# Design review of a nanobody against a PIN domain nuclease

The target is a PIN domain nuclease from unclassified Syntrophobacterales, possibly one domain of a larger protein.

Target sequence: MIAVDTNILVRYAVKDDRRQTLLATNFLASHQCYVLKTVLLELIWVLSSPLGYQLGRAMVVGRVRHILGLPTVAMEEALQAAQALDWYLGLVQSCRLNQILTNDSGY

Starting nanobody, numbered sequentially along the chain: QVQLVESGGGLAQAGGSLRLSCAASGRTSSILAMAWFRQPPGKEREFVAAGLSISGRTYYADSVKGRFTISRDNAKNTVYLQMNSLKPEDTAVYYCAAISYESIGYGFDFDYWGQGTQVTVSS

Predicted starting complex, target first:
Amino acid sequence: MIAVDTNILVRYAVKDDRRQTLLATNFLASHQCYVLKTVLLELIWVLSSPLGYQLGRAMVVGRVRHILGLPTVAMEEALQAAQALDWYLGLVQSCRLNQILTNDSGY
Amino acid sequence: QVQLVESGGGLAQAGGSLRLSCAASGRTSSILAMAWFRQPPGKEREFVAAGLSISGRTYYADSVKGRFTISRDNAKNTVYLQMNSLKPEDTAVYYCAAISYESIGYGFDFDYWGQGTQVTVSS
Repeated sequence: MIAVDTNILVRYAVKDDRRQTLLATNFLASHQCYVLKTVLLELIWVLSSPLGYQLGRAMVVGRVRHILGLPTVAMEEALQAAQALDWYLGLVQSCRLNQILTNDSGY
Repeated sequence: QVQLVESGGGLAQAGGSLRLSCAASGRTSSILAMAWFRQPPGKEREFVAAGLSISGRTYYADSVKGRFTISRDNAKNTVYLQMNSLKPEDTAVYYCAAISYESIGYGFDFDYWGQGTQVTVSS
């Protein structure tokens, strides 16, 4: 099982370069991948940030859920991550995502 | 609980180079991104460059692309801004800033700021 790099997940989620998309897709198809909470937070930042891809919350959540639903992908504390995505999607400018993922206890 | 200290500012000639440093201390493991902003005389503070902690992805303002490079020494919790081909319009107070994981749900605001270091580029 391989702890996956944020860059691979971004390439897969955004698909803005054909070659990089193919490489990321093949990587995710051919390895058992593990997503750390810190990598998930970086991915969300890259997809949503004005400095990044500026995707709306629904698009960010959709892309992230698709990745986490891949048969080769496991998520650190998956139930907590799913809760965080539900909060992120349903809240306007909420701090709940950060609290759930970065709390000392992992909630 | 993150403290940021900039250094490396000073006077340069047009076409010259400077390297800025920003040392982070405190709860540095919570840092998602570190960035450089600048405030030219009489103008609003503007984004210069940013780097992500885990992936190392970098971002640059159009005005500095190809001339400035952000880099990081993870062992020292220090980010650098290498400024080449300096121009008089690069004259500004340069600020180091950081986002912690604790702030990501608040719209990706930079919560931590250094005191700034003056860069002056003469023609």

Every structure and outcome here is a computational prediction, and none comes from an assay.

Design 1. The binder takes alanine in place of Ile54 and methionine in place of Tyr59, both in CDR2. Ile54 packs against the target's Thr38 and Glu42, and Tyr59 against its Trp45 and Leu51. The predicted effect on binding is about neutral, so the starting design remains the incumbent. Ala54 keeps a backbone hydrogen bond to Glu42 but loses Thr38, while Met59 touches only Trp45. The contacts do not explain why these losses cost so little.

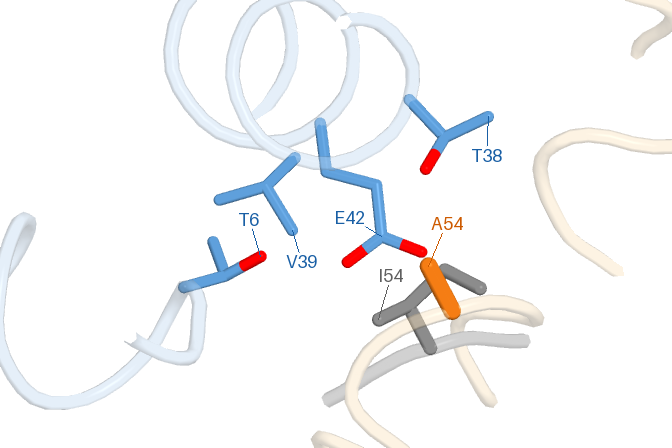
Alanine in place of Ile54 near the target's Thr38, Val39 and Glu42, with the old side chain gray, the new one orange and target residues blue. Dashes in these pictures mark polar contacts in a single prediction; the text follows the consensus of the predictions, so the two can differ.

Design 2. Phenylalanine goes in place of the binder's Arg57, a CDR2 residue that hydrogen-bonds to the target's Asn7 and rests against Asn7 and Val46. In this binder, the mutation sharply reduces predicted binding, and it is dropped. No reliable pose emerges. A rigid, wide ring may fit poorly where the flexible arginine lies, and it cannot replace the hydrogen bond.

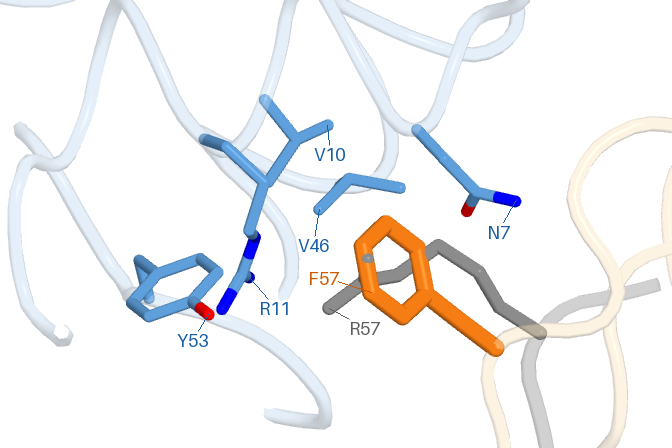
Phenylalanine in place of Arg57, with the target's Asn7, Val10 and Val46.

Design 3. Glycine in place of the binder's Leu52 removes a CDR2 side chain that lies against the target's Glu42 and Trp45. The mutation appears to impair predicted binding, and the incumbent stands. The complex is too uncertain for contacts to be read. Glycine probably leaves a gap beside the tryptophan and loosens the loop.

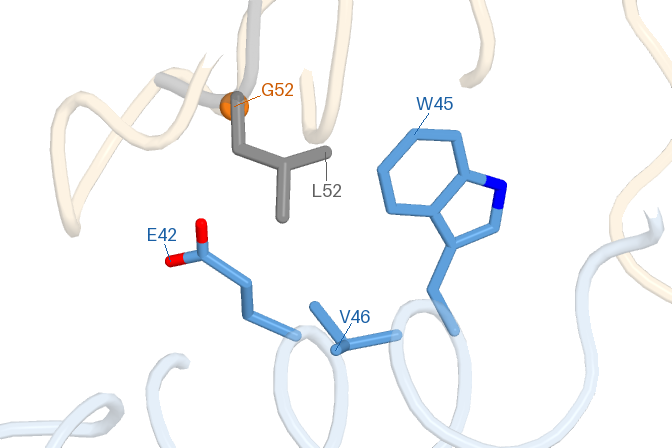
Glycine in place of Leu52, with the target's Glu42, Trp45 and Val46.

Design 4. The binder receives proline in place of Leu32 in CDR1 and alanine in place of Ser103 in CDR3. Leu32 touches the target's Glu42 and Trp45, whereas Ser103 has no lasting contact. For predicted binding, the pair is detrimental and is set aside. The binder has no dependable placement. Proline is the likelier cause because it alters a contact residue, but this design cannot separate the two.

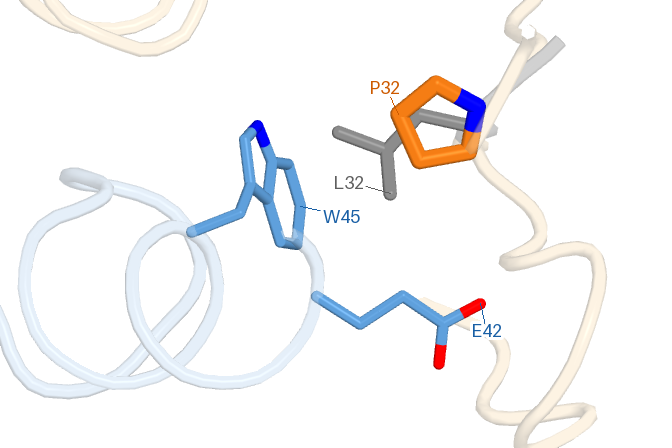
Proline in place of Leu32, with the target's Glu42 and Trp45.

Design 5. Histidine goes in place of the binder's Ser55 in CDR2. The serine sits against the target's Thr6 and hydrogen-bonds to its Glu42 through both backbone and side chain. With this mutation, the binder is expected to bind far less strongly, so Ser55 stays. No trustworthy pose is found. An imidazole ring is probably too large to reproduce the close fit of a hydroxyl against the carboxylate.

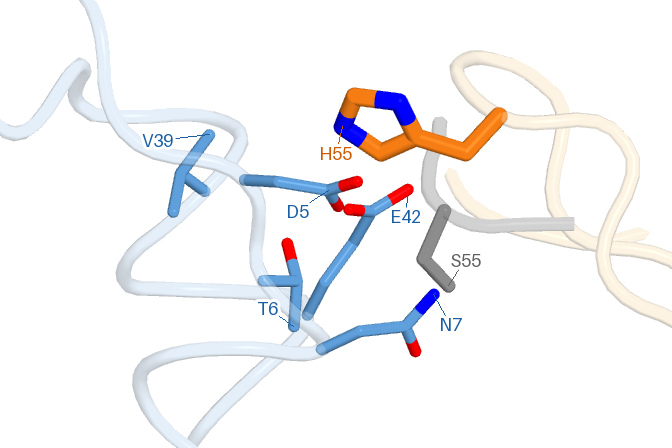
Histidine in place of Ser55, with the target's Thr6, Asn7 and Glu42.

Design 6. This binder has tyrosine in place of Leu52 and phenylalanine in place of Tyr101 in CDR3. Leu52 meets the target's Glu42 and Trp45, and Tyr101 meets its Thr38 and Leu41. The computed verdict is strongly unfavorable, and neither mutation is kept. The binding geometry is unresolved. A ring may crowd the space that leucine fills, though the hydroxyl lost from Tyr101 could also matter.

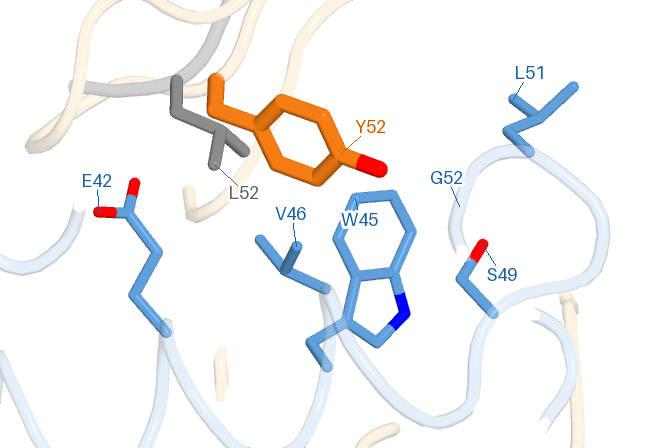
Tyrosine in place of Leu52, with the target's Glu42, Trp45 and Val46.

Design 7. The mutations are glycine in place of the binder's Ser55, which hydrogen-bonds to the target's Glu42, and glutamine in place of its Tyr59, which covers the target's Trp45 and Leu51. Together they greatly reduce predicted binding and are discarded. No convincing complex forms. Glycine removes a bonding hydroxyl and glutamine brings a polar amide to a hydrophobic patch, so either could be responsible.

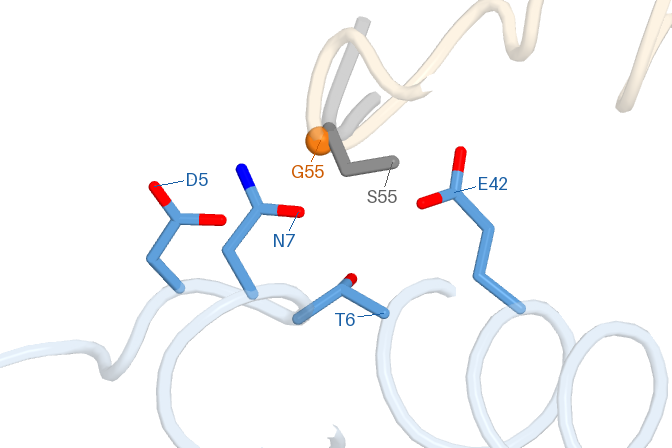
Glycine in place of Ser55, laid onto the incumbent's pose, with the target's Thr6, Asn7 and Glu42.

Design 8. The binder takes valine in place of Ile54, which touches the target's Thr38 and Glu42, and isoleucine in place of Arg57, which touches its Asn7 and Val46. The pair appears to improve predicted binding, and this design becomes the incumbent. Val54 preserves the old contacts, including the backbone bond to Glu42. Ile57 gives up the hydrogen bond to Asn7 and packs against Thr6 and Asn7. That bond is evidently dispensable, and a compact aliphatic group may fit better than arginine or phenylalanine, although neither mutation is tested alone.

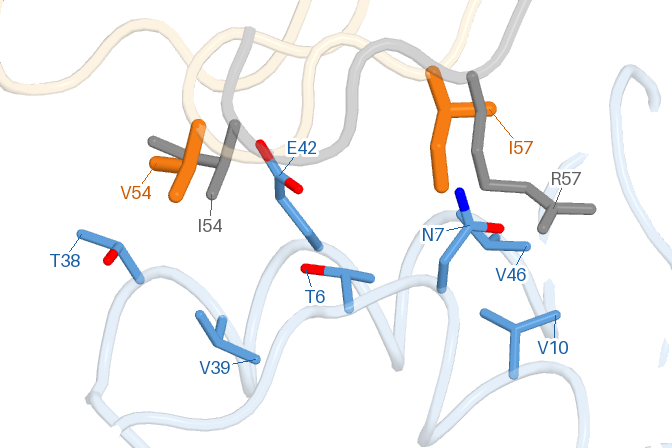
Valine in place of Ile54 and isoleucine in place of Arg57, with the target's Thr6, Asn7, Thr38 and Glu42.

Design 9. Histidine goes in place of the binder's Gly105 in CDR3, whose backbone hydrogen-bonds to the target's Arg57. For predicted binding, the mutation is detrimental, and the glycine stays. His105 lacks that bond and only grazes the target's Gln93, Ser94 and Cys95. The loop may need glycine's small size or backbone freedom to reach the arginine.

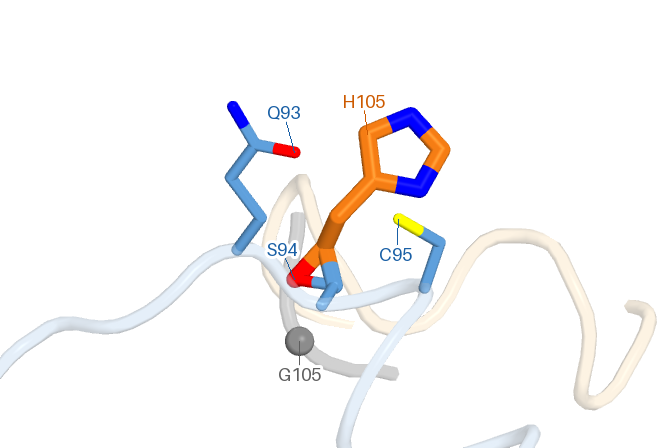
Histidine in place of Gly105, with the earlier binder laid onto the new pose beside the target's Gln93, Ser94 and Cys95.

Design 10. The binder has leucine in place of Val54, which packs against the target's Thr38 and Glu42. So mutated, it is expected to bind more strongly and becomes the incumbent. Leu54 keeps the backbone bond to Glu42 and lies against Thr38 and Val39. Its longer reach probably buries more nonpolar surface, enough to outweigh a contact lost between the binder's Phe110 and the target's Leu51.

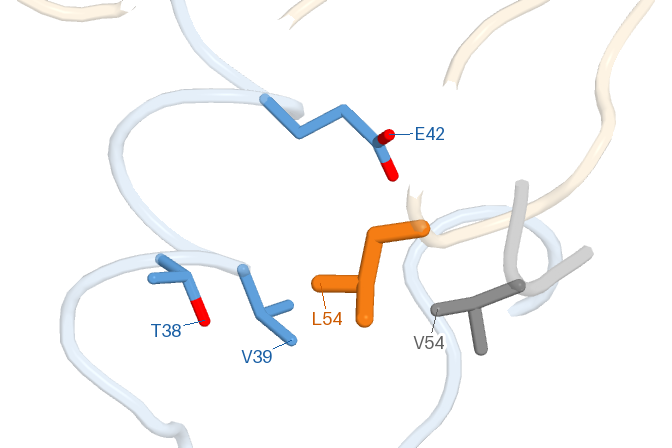
Leucine in place of Val54, with the target's Thr38, Val39 and Glu42.

Design 11. The binder carries phenylalanine in place of Leu52, which contacts the target's Glu42 and Trp45, and glycine in place of Ile57, which contacts its Asn7. The predicted effect is very unfavorable, and the incumbent is unchanged. No pose can be trusted. Crowding at 52 would agree with design 6, but stripping the side chain from 57 is also a plausible cause.

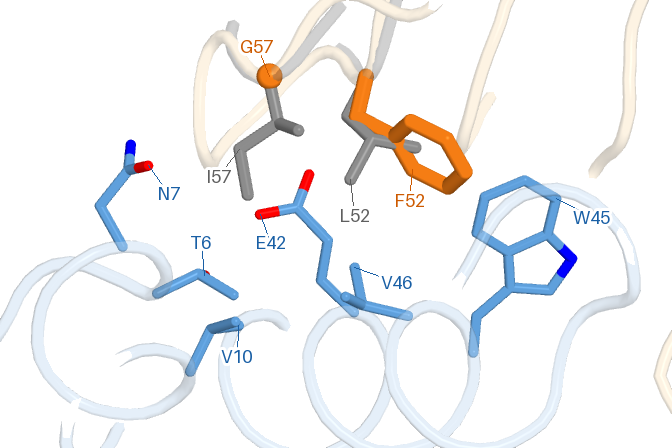
Phenylalanine in place of Leu52 and glycine in place of Ile57, laid onto the incumbent's pose, with the target's Asn7, Glu42 and Trp45.

Design 12. Proline in place of the binder's Leu32 now comes alone, at a position that rests on the target's Trp45. In this binder, it severely reduces predicted binding and is not kept. The placement is again uncertain. Proline probably distorts CDR1 as well as removing leucine's packing, which supports the suspicion raised in design 4.

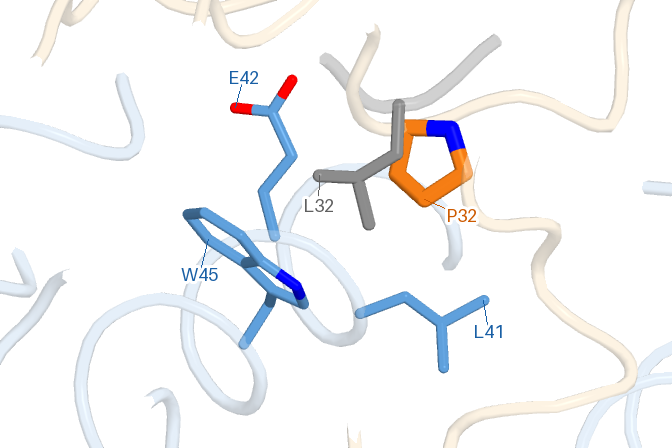
Proline in place of Leu32, with the target's Leu41, Glu42 and Trp45.

Design 13. Valine goes in place of the binder's Tyr106, a CDR3 residue lying against the target's Trp87. The mutation appears to have little effect on predicted binding, so the incumbent retains tyrosine. Val106 merely brushes the target's Arg57 and Asn98. The aromatic contact with Trp87 therefore seems to contribute little.

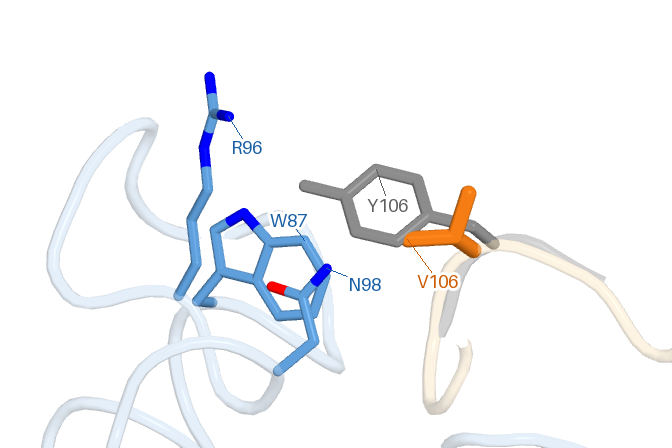
Valine in place of Tyr106, with the target's Trp87, Arg96 and Asn98.

Design 14. The binder receives glutamine in place of Ile57, which touches the target's Asn7, and methionine in place of Phe108. That CDR3 ring, initially against the target's Ile44 and Trp45, now covers its Ser48, Ser49 and Pro50. For predicted binding, the pair is highly detrimental and is dropped. No credible arrangement emerges. Both mutations trade a shaped hydrophobic side chain for a more flexible one, and either may weaken the packing.

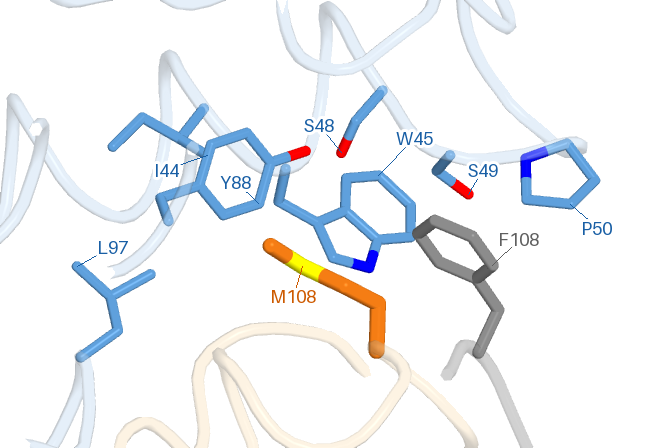
Methionine in place of Phe108, with the target's Trp45, Ser48, Ser49 and Pro50.

Design 15. The binder has alanine in place of Leu54, which packs on the target's Thr38 and Val39, and aspartate in place of Glu102 in CDR3, which touches the target's Asn98 and makes a backbone hydrogen bond with it. This version is expected to bind much less strongly, and the incumbent stands. Ala54 retains only the backbone bond to Glu42, and Asp102 has no stable contact.  The pose shifts: the binder's Tyr101, Ile104 and Phe108 leave the target's Leu101, Leu97 and Ser48, respectively, and new contacts with its Leu41, Glu42 and Trp45 apparently fail to compensate. Either shortened side chain could cause the shift.

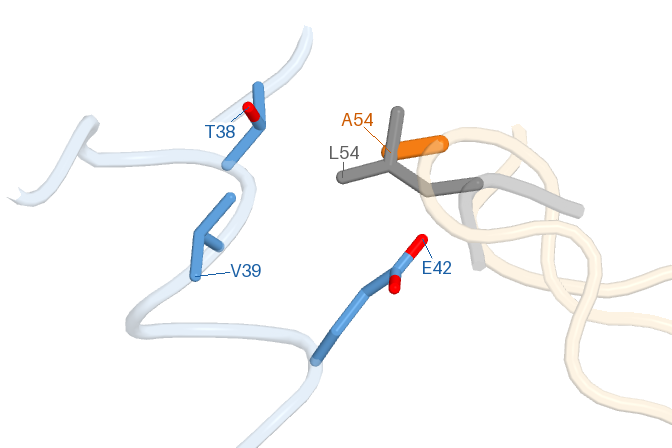
Alanine in place of Leu54, with the target's Thr38, Val39 and Glu42.

Design 16. The mutations are methionine in place of the binder's Ser53, a CDR2 residue that only skims the target's Glu42, and phenylalanine in place of its Tyr59, which rests on the target's Trp45 and Leu51. The computed verdict is favorable, making this the incumbent. Met53 still scarcely meets Glu42, while Phe59 adds the target's Val46 and Gly52 to its contacts. The binder's Ile57 and Phe110 also regain the target's Thr6 and Leu51, respectively. Without a hydroxyl, the ring may settle further into this nonpolar patch, though a contribution from Met53 cannot be excluded.

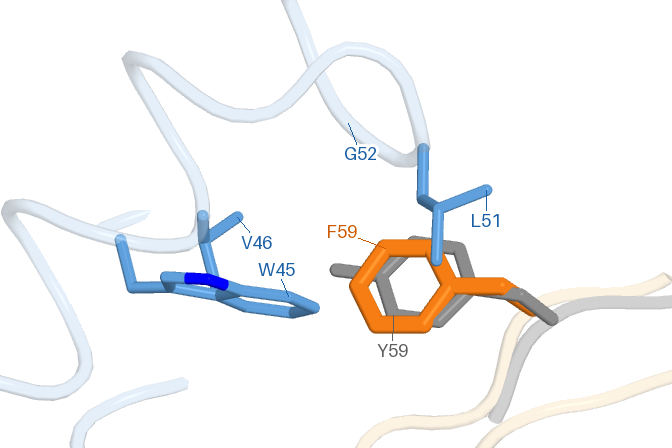
Phenylalanine in place of Tyr59, with the target's Trp45, Val46, Leu51 and Gly52.

Design 17. The binder takes glycine in place of Ser30 in CDR1, which has no persistent contact, and methionine in place of Ile99 in CDR3, which lightly touches the target's Trp45. Together they greatly reduce predicted binding and are discarded. Gly30 stays clear of the target and Met99 packs against Trp45. However, the binder's Tyr101 moves from the target's Leu101 to Thr102, and its Tyr106 leaves the target's Trp87. CDR3 may be subtly displaced, but these contacts hardly explain so large a loss.

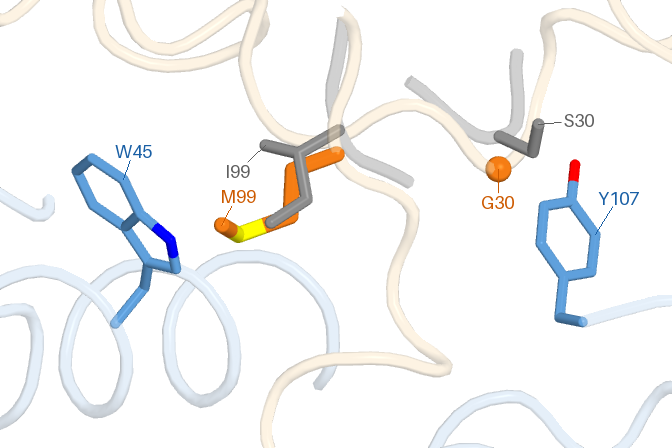
Methionine in place of Ile99 and glycine in place of Ser30, with the target's Trp45 and Tyr107.

Design 18. The binder has alanine in place of Leu54, which contacts the target's Thr38, Val39 and Glu42, and tyrosine in place of Phe59, which contacts its Trp45, Val46, Leu51 and Gly52. The pair appears to impair predicted binding severely, and the incumbent holds. Ala54 keeps only Glu42, and Tyr59 only Trp45 and Leu51. Hydrogen bonds from the binder's Glu102 and Tyr106 to the target's Asn98 and Arg96 also disappear. Thinner packing at both positions is a likely cause. Since alanine is tolerated alongside Met59 in design 1, its cost may depend on the surrounding residues.

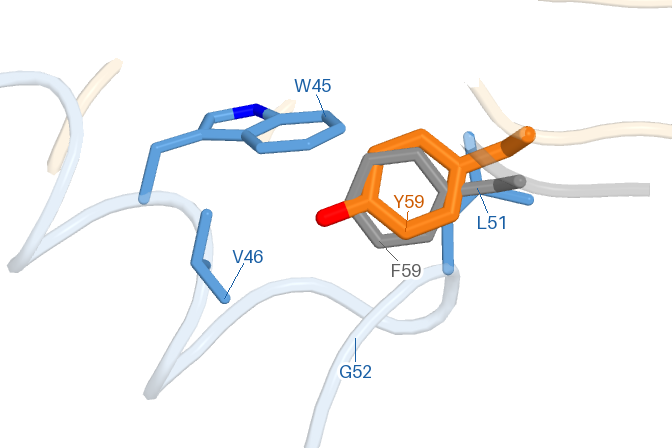
Tyrosine in place of Phe59, with the target's Trp45, Val46, Leu51 and Gly52.

Design 16 is the best overall, with a confidently modelled interface and far better predicted binding than the start. It carries methionine in place of Ser53, leucine in place of Ile54, isoleucine in place of Arg57 and phenylalanine in place of Tyr59, all in CDR2.

Final nanobody: QVQLVESGGGLAQAGGSLRLSCAASGRTSSILAMAWFRQPPGKEREFVAAGLMLSGITFYADSVKGRFTISRDNAKNTVYLQMNSLKPEDTAVYYCAAISYESIGYGFDFDYWGQGTQVTVSS

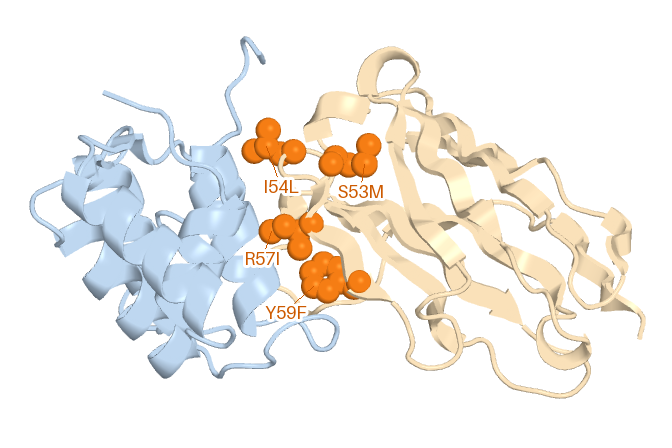
The whole final complex, with the target pale blue, the binder pale orange and the side chains that differ from the start as orange spheres.

The predictions favor a binder that hydrogen-bonds to the target's Glu42 and surrounds it and Trp45 with well-fitted hydrophobic side chains. The binder's Ser55 and the backbone at 54 supply the bonds, while Leu32 and Leu52 cover Trp45. Leucine at binder position 54, reaching the target's Thr38 and Val39, is the only gain shown by a single mutation. Isoleucine at 57, against the target's Thr6 and Asn7, and phenylalanine at 59, on its Trp45 to Gly52 patch, are favored on the evidence of paired mutations.

Around this core, the binder's Phe47 and Phe110 meet the target's Leu51, Tyr101 and Ile104 meet its Leu41, and Phe108 covers its Ser48 to Pro50. The predictions favor keeping Gly105 for its backbone bond to the target's Arg57, whereas position 106 tolerates valine.

In the binder, they argue against proline at 32, glycine at 52, histidine at 55 or 105, and phenylalanine at 57. Aromatic rings at 52, glycine at 55 or 57, glutamine at 57 or 59, methionine at 99 or 108, and alanine replacing Leu54 also warrant caution, although each fares poorly only in company with another mutation.